# How a helical minibinder meets PraB

The starting design is a 64-residue minibinder that rests its first and third helices against PraB, a bacterial protein activator of alkane oxidation. All structures and binding outcomes here come from computational prediction, with nothing measured in the lab.

Target sequence: MNKFTALMGTVAALAMPFAANAQSFSGNANGSSGYADLEQTLRVTCDVTFDGTVTSSTTVAITSPDIAPGDFSCFAVVPQGTWSAATVPGDATKVDITMGANTIANDPCYGTVRGDWNNSTKVLTITNKTLPPIDPNGNTCTIHDASISIPNLNLS

Starting binder: MSEEQREIIKFYIDVMAENYGQFKDLKEALDALEELVEDDDSTEEEVFAQAQKVKKALIEALKQ

This is the structural model for those sequences.
């Protein structure tokens, strides 16, 4: 091995900024509200509200999720499991949302979907995404359209 | 309340009783909702208030 070629010195300084586009949450997710057009067996449009805390630069813990009328039938649509949001490395216009719901059928869904984040309007949109059933023999839940205002959340 | 609305709510009660029947507090809330839905003199406000109690009972049942 030639000792001269191994000591260019440029190697050490230079690989580190690979995470230069690391997206980071700040603020909070309190007072979040919007709607969701949901379907499992029946299609309903519900009001959605939640609070949330930025628990790390990459994670929001969503607290007190609530699904309500809207459509009257939404009284029987309830949040399932722990809800959270995570950054998408390299893309501040995307957020991964982990969430779930149960209905009158007791056939809950839970999973992660990628939503669109507009940092100027503070609106999260989810379009044509699905959540798997918790029971593999259950029915898929569809989020046809959701639009949630999260007024105090920043992602940059 | 319209007859159509009453029929829809009755359907939801029946399906929930079928699928959540092991939860005693929820069943009691569903029975109370059914009584209001079947009472021609009940108001929408009374039905909605009881539906909210069903929702809360469902949330509590699912924590078990």
């Amino acid at each position: 091995m030639n000792k001269f070629t191994a000591l260019m010195g440029t190697v050490a300084a230079l690989a580190m900024p690979f995470a230069a586009n690391a997206q980071s949450f700040s603020g909070n997710a309190n007072g979040s509200s919007g709607y969701a057009d949901l379907e499992q067996t029946l299609r309903v449009t519900c009001d959605v509200t939640f609070d949330g805390t930025v628990t790390s630069s990459t994670t929001v813990a969503i607290t007190s999720p609530d699904i309500a009328p809207g459509d009257f039938s939404c009284f029987a649509v309830v949040p399932q499991g722990t809800w959270s949001a995570a950054t998408v490395p390299g893309d501040a216009t995307k957020v991964d949302i982990t969430m779930g719901a149960n209905t009158i059928a007791n056939d809950p869904c839970y999973g992660t979907v990628r939503g669109d984040w507009n940092n100027s309007t503070k609106v999260l949109t989810i379009t044509n995404k699905t959540l798997p059933p918790i029971d593999p023999n259950g029915n898929t839940c569809t989020i046809h359209d959701a639009s949630i205002s999260i007024p105090n959340l920043n992602l940059s | 309340m319209s007859e159509e609305q009453r029929e829809i709510i009755k359907f939801y009660i029946d399906v929930m009783a079928e699928n959540y029947g092991q939860f005693k507090d929820l069943k009691e809330a569903l029975d109370a909702l059914e009584e209001l839905v079947e009472d021609d003199d009940s108001t929408e406000e009374e039905v909605f208030a009881q539906a909210q109690k069903v929702k809360k009972a469902l949330i509590e049942a699912l924590k078990q």

Both helices reach a short target helix carrying Phe72 and Phe75. Binder helix 1 continues to the target loop from Asn102 to Asn106, while helix 3 also meets target Asp66, Ile67 and Val78.

Each variant is made from, and compared with, the template: the best design up to that point. Mutations are always in the binder.

## Along helix 1

What does Ile9→Gln do?

Prediction: a loss, so the template keeps Ile9. Both side chains lie against target Phe72, but a polar amide is probably a poorer partner for that ring. Binder Tyr12 also loses its hydrogen bond to target Ser73, and binder Asn19 its bond to the backbone of target Ile104.

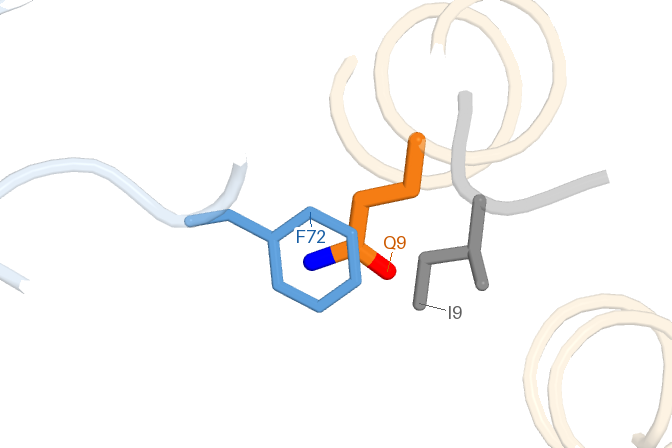
Ile9→Gln beside target Phe72, with the old side chain in gray, the new one in orange and the target in blue. Here and below, any dashes link polar atoms that lie close in one sampled model; a bond that most other predictions lack is treated as absent in the text.

How does Tyr20→Trp fare?

Prediction: a large loss. Tyr20 lies against target Ile104 and Asn106 and hydrogen-bonds to Asn102 and the backbone of Thr103 and Asn106. With tryptophan, the binder cannot be placed reliably. The larger ring, which lacks a hydroxyl, probably cannot reproduce that network.

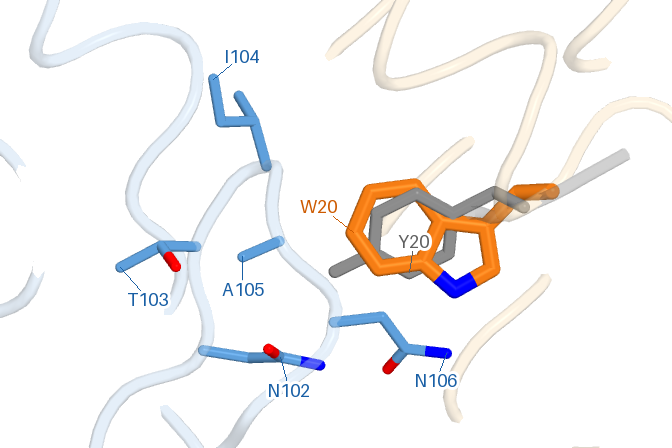
Tyr20→Trp with the target loop from Asn102 to Asn106.

What about its neighbor, with Asn19→Ser?

Prediction: this mutation is expected to hurt. Serine still touches target Ala105 and bonds to its backbone, but Asn19's hydrogen bonds with target Ile104 and Asn106 are gone. The shorter side chain seems to match this loop less well.

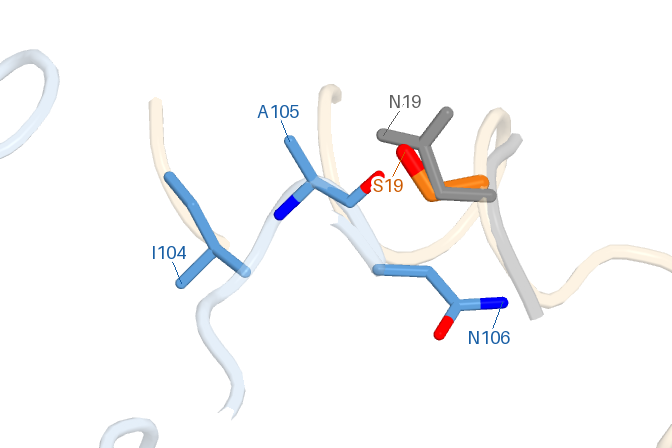
Asn19→Ser with target Ile104, Ala105 and Asn106.

What follows from Tyr12→Ser/Met16→Trp, in the middle of the helix?

Prediction: modelled binding is greatly reduced, and no dependable arrangement emerges. Tyr12 spans target Leu42, Ser73, Phe75, Ala76 and Ile104, and Met16 also touches Ile104. Serine may leave a gap and tryptophan may crowd the loop, but their effects cannot be separated.

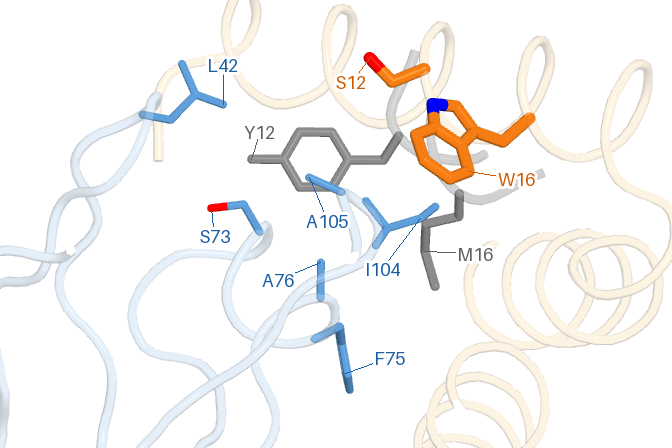
Tyr12→Ser/Met16→Trp among target Leu42, Ser73, Phe75, Ala76 and Ile104.

And Met16→Glu/Asn19→Trp?

Prediction: the pair is expected to be very damaging, and the binder's position becomes uncertain. Glutamate would put a charge beside hydrophobic target Ile104, while tryptophan removes the amide suited to bonding with that residue's backbone. Either could be responsible.

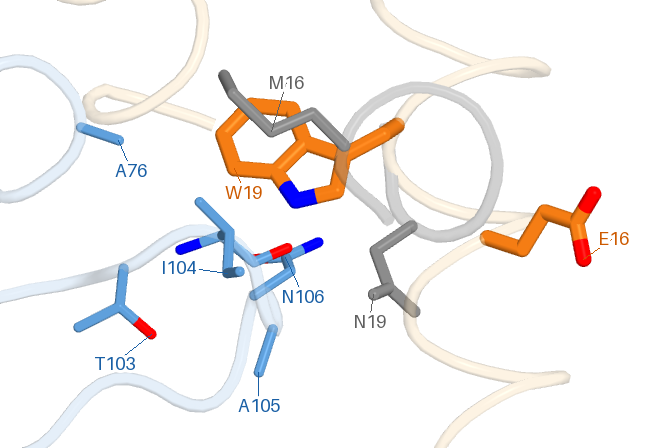
Met16→Glu/Asn19→Trp, overlaid on the template's pose, with target Ala76 and Thr103 to Asn106.

## The phenylalanine patch and the Ile104 loop

Over on helix 3, what does Phe48→Ile do?

Prediction: computed affinity falls sharply. Phe48 rests against target Phe72, which isoleucine hardly reaches. The length and flat face of the aromatic side chain probably both matter.

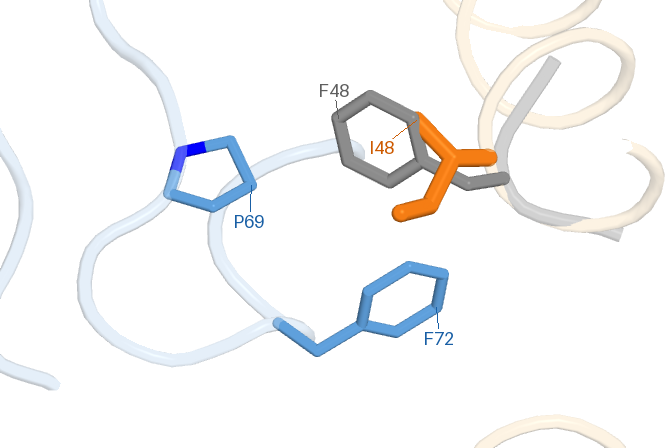
Phe48→Ile near target Pro69 and Phe72.

Back on helix 1, what comes of Tyr20→Asn?

Prediction: a large loss, with no trustworthy placement of the binder. Asparagine can form hydrogen bonds, but it is probably too short to reach tyrosine's partners around target Asn102, and it has no ring to cover Ile104.

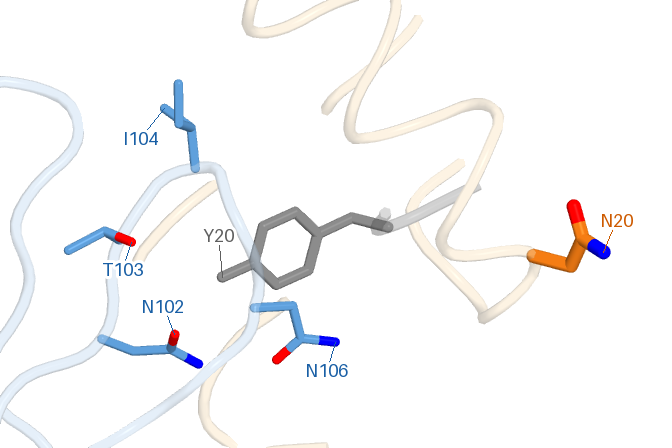
Tyr20→Asn, superimposed on the template's pose, with target Asn102, Thr103, Ile104 and Asn106.

How does Ile9→Met compare with the template?

Prediction: it is expected to hurt badly. Methionine keeps target Phe72 and adds Phe75, yet binder Asn19 loses its bond to the target Ile104 backbone. Taken with the glutamine variant, this suggests that compact, branched isoleucine fits better than longer, flexible side chains.

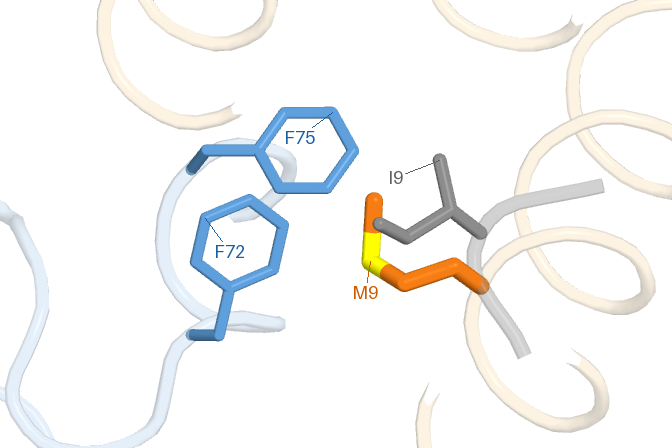
Ile9→Met with target Phe72 and Phe75.

What happens with Ala51→Val, on helix 3?

Prediction: modelled affinity drops steeply. Valine touches target Phe72 and Phe75 just as alanine does. New hydrophobic contacts appear elsewhere, but binder Asn19 again loses its bond to target Ile104. The extra bulk may alter how the binder sits, and valine also suits helices less well.

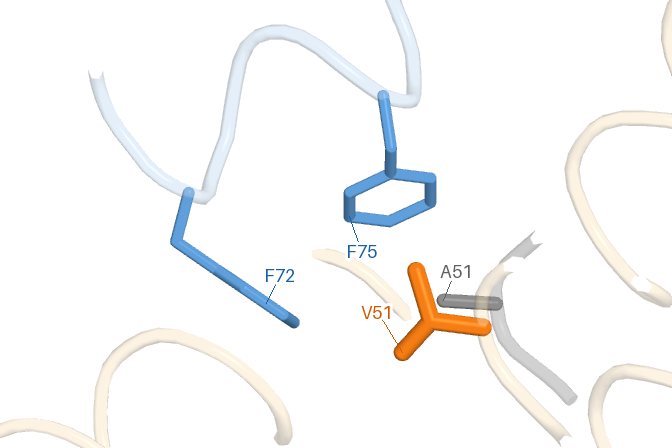
Ala51→Val beside target Phe72 and Phe75.

What if both helices change, with Tyr12→Met/Lys55→Met?

Prediction: a heavy loss. Met12 retains only target Phe75 and Ile104 from tyrosine's broad footprint. Met55 trades lysine's salt bridge to target Asp66 and bond to the Ile67 backbone for added contact with Ala76, Val78 and Ile104. The binder settles differently, with its Val15 and Met16 leaving target Ile104. Neither mutation can be blamed alone.

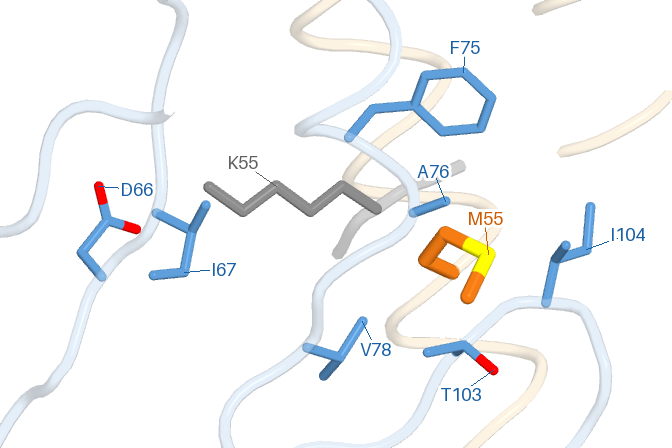
Lys55→Met with target residues including Asp66, Ile67, Phe75, Val78 and Ile104.

Where does Tyr20→Leu lead?

Prediction: computed binding is strongly reduced, and the binder's placement is unresolved. Leucine is hydrophobic but cannot make tyrosine's side-chain hydrogen bonds to the target loop. Alongside tryptophan and asparagine, it suggests that this site needs ring, reach and hydroxyl together. The starting design is still the template.

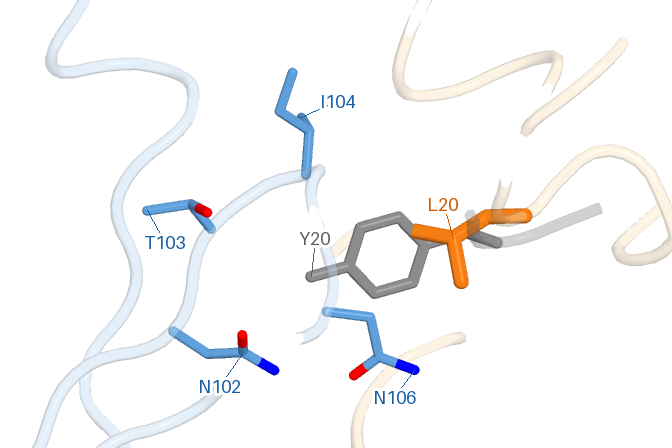
Tyr20→Leu with target Asn102, Thr103, Ile104 and Asn106.

## Helix 3 around target Phe75

What is the effect of Lys55→Gln?

Prediction: a gain, and this variant becomes the template. Glutamine gives up the salt bridge to target Asp66, keeps the Phe75 contact and the Ile67 backbone bond, and adds bonds to the backbone of Cys74 and Val77. An amide can both donate and accept hydrogen bonds, which probably suits this exposed backbone better than lysine's charge.

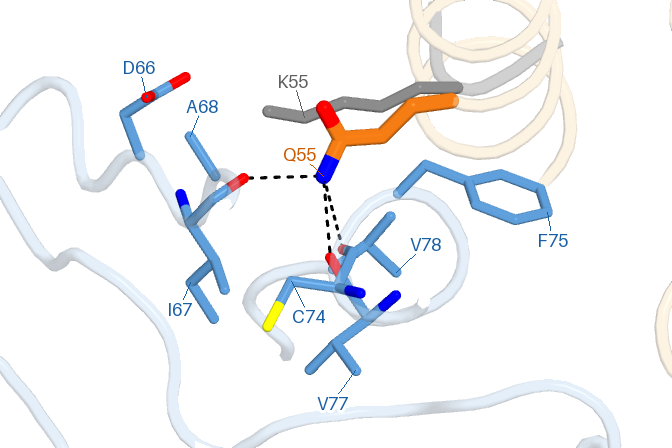
Lys55→Gln among target Asp66, Ile67, Cys74, Phe75 and Val77.

One helical turn away, what does Ala51→Gln do?

Prediction: it is expected to be highly damaging. Gln51 keeps target Phe75 but loses Phe72. Binder Phe48 also parts from that ring, although binder Gln5 now touches it. As with valine, there seems to be little room for more than alanine.

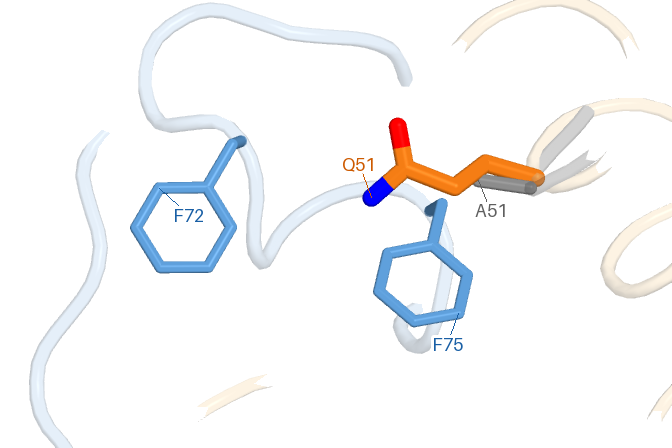
Ala51→Gln next to target Phe72 and Phe75.

And the combination Asn19→Lys/Ala51→Gln?

Prediction: computed affinity falls a long way. Lys19 only grazes target Ile104 and Ala105, Gln51 again loses target Phe72, and the binder moves. Its Tyr20, though unchanged, loses its hydrogen bonds to the target loop. Ala51→Gln is a large predicted loss by itself, so lysine's share is unclear.

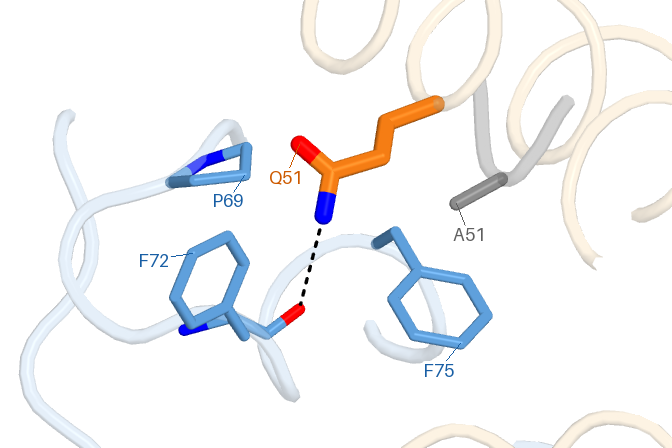
Ala51→Gln in the paired variant, with target Pro69, Phe72 and Phe75.

## The loop contact and the rim

How does Val15→Ile/Asn19→Lys play out on helix 1?

Prediction: a large loss, leaving the template as it is. Ile15 touches target Ile104 as valine does, but Lys19 lacks asparagine's bond to that residue's backbone. Binder Tyr20 loses its hydrogen bonds too. Since this happens in both Lys19 variants, lysine is the likelier cause, though it is never tested alone.

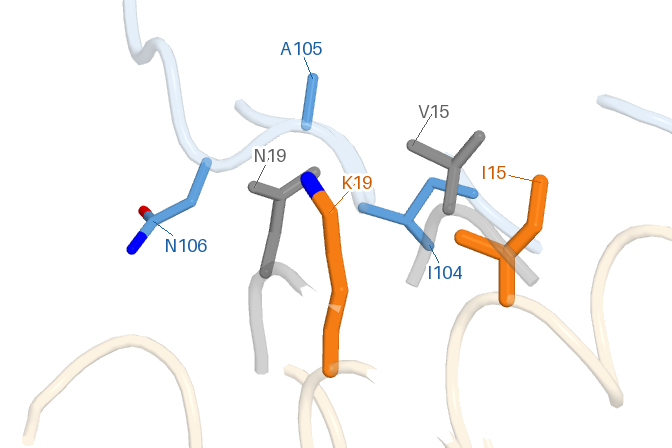
Val15→Ile/Asn19→Lys with target Ile104, Ala105 and Asn106.

What about Ile8→Glu/Ala57→Leu, on helices 1 and 3?

Prediction: modelled affinity rises, and both mutations enter the template. Ile8 only brushes target Ser73, Ala57 has no lasting target contact, and neither replacement engages PraB consistently. Binder Met16 picks up target Ala76, while binder Tyr12 lets go of Phe75 and Ala76. These contacts do not explain the gain. An effect on the binder's own fold is possible, but neither mutation can take the credit alone.

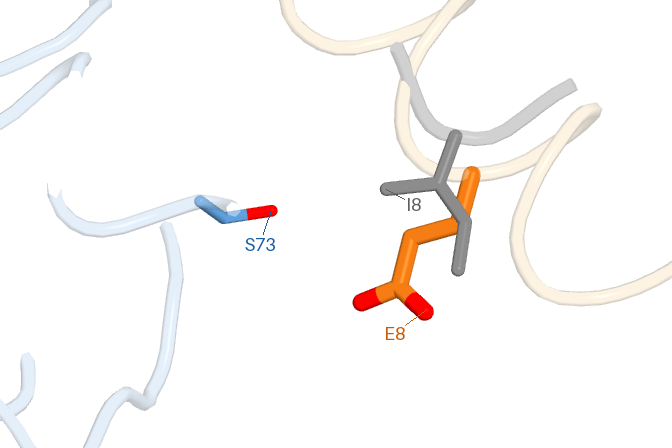
Ile8→Glu near target Ser73.

## The whole interface

The best design combines Ile8→Glu/Lys55→Gln/Ala57→Leu. Its predicted binding is greatly improved over the start, and its interface is modelled with confidence.

Final binder: MSEEQREEIKFYIDVMAENYGQFKDLKEALDALEELVEDDDSTEEEVFAQAQKVQKLLIEALKQ

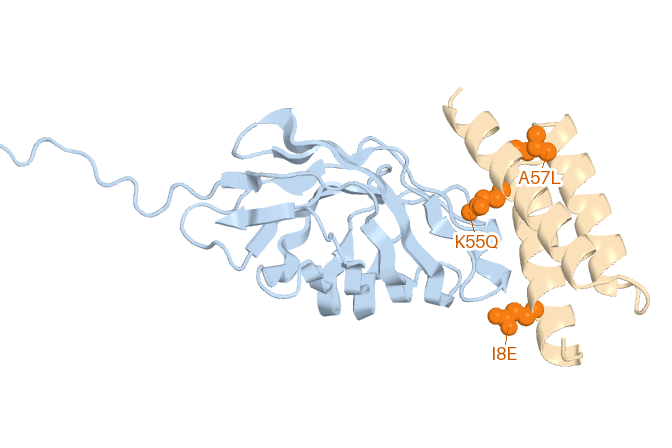
The final complex, with PraB in pale blue, the binder in pale orange and the side chains that differ from the start as orange spheres.

## What PraB wants from a binder

At the target's Asn102 to Asn106 loop, the predictions favor precise hydrogen bonding from binder Tyr20 and Asn19, with binder Tyr12, Val15 and Met16 supplying hydrophobic cover for target Ile104. Those last three change only in pairs, so their individual requirements are less certain.

Around target Phe72 and Phe75, they favor branched Ile9, small Ala51 and aromatic Phe48 on the binder, although in the final model binder Val47 appears against Phe72 in place of Phe48. At binder position 55, they prefer a glutamine that bonds to the target backbone over a salt-bridging lysine. Binder Leu58 and Ile59, never varied, cover target Val78, and Glu8 with Leu57 is favored as a pair outside the main contacts.

The predictions argue against enlarging position 51, putting long flexible side chains at position 9, and disturbing the bonds made by Asn19 and Tyr20. Extra hydrophobic contact is a poor guide here, since several variants add it while their predicted affinity falls.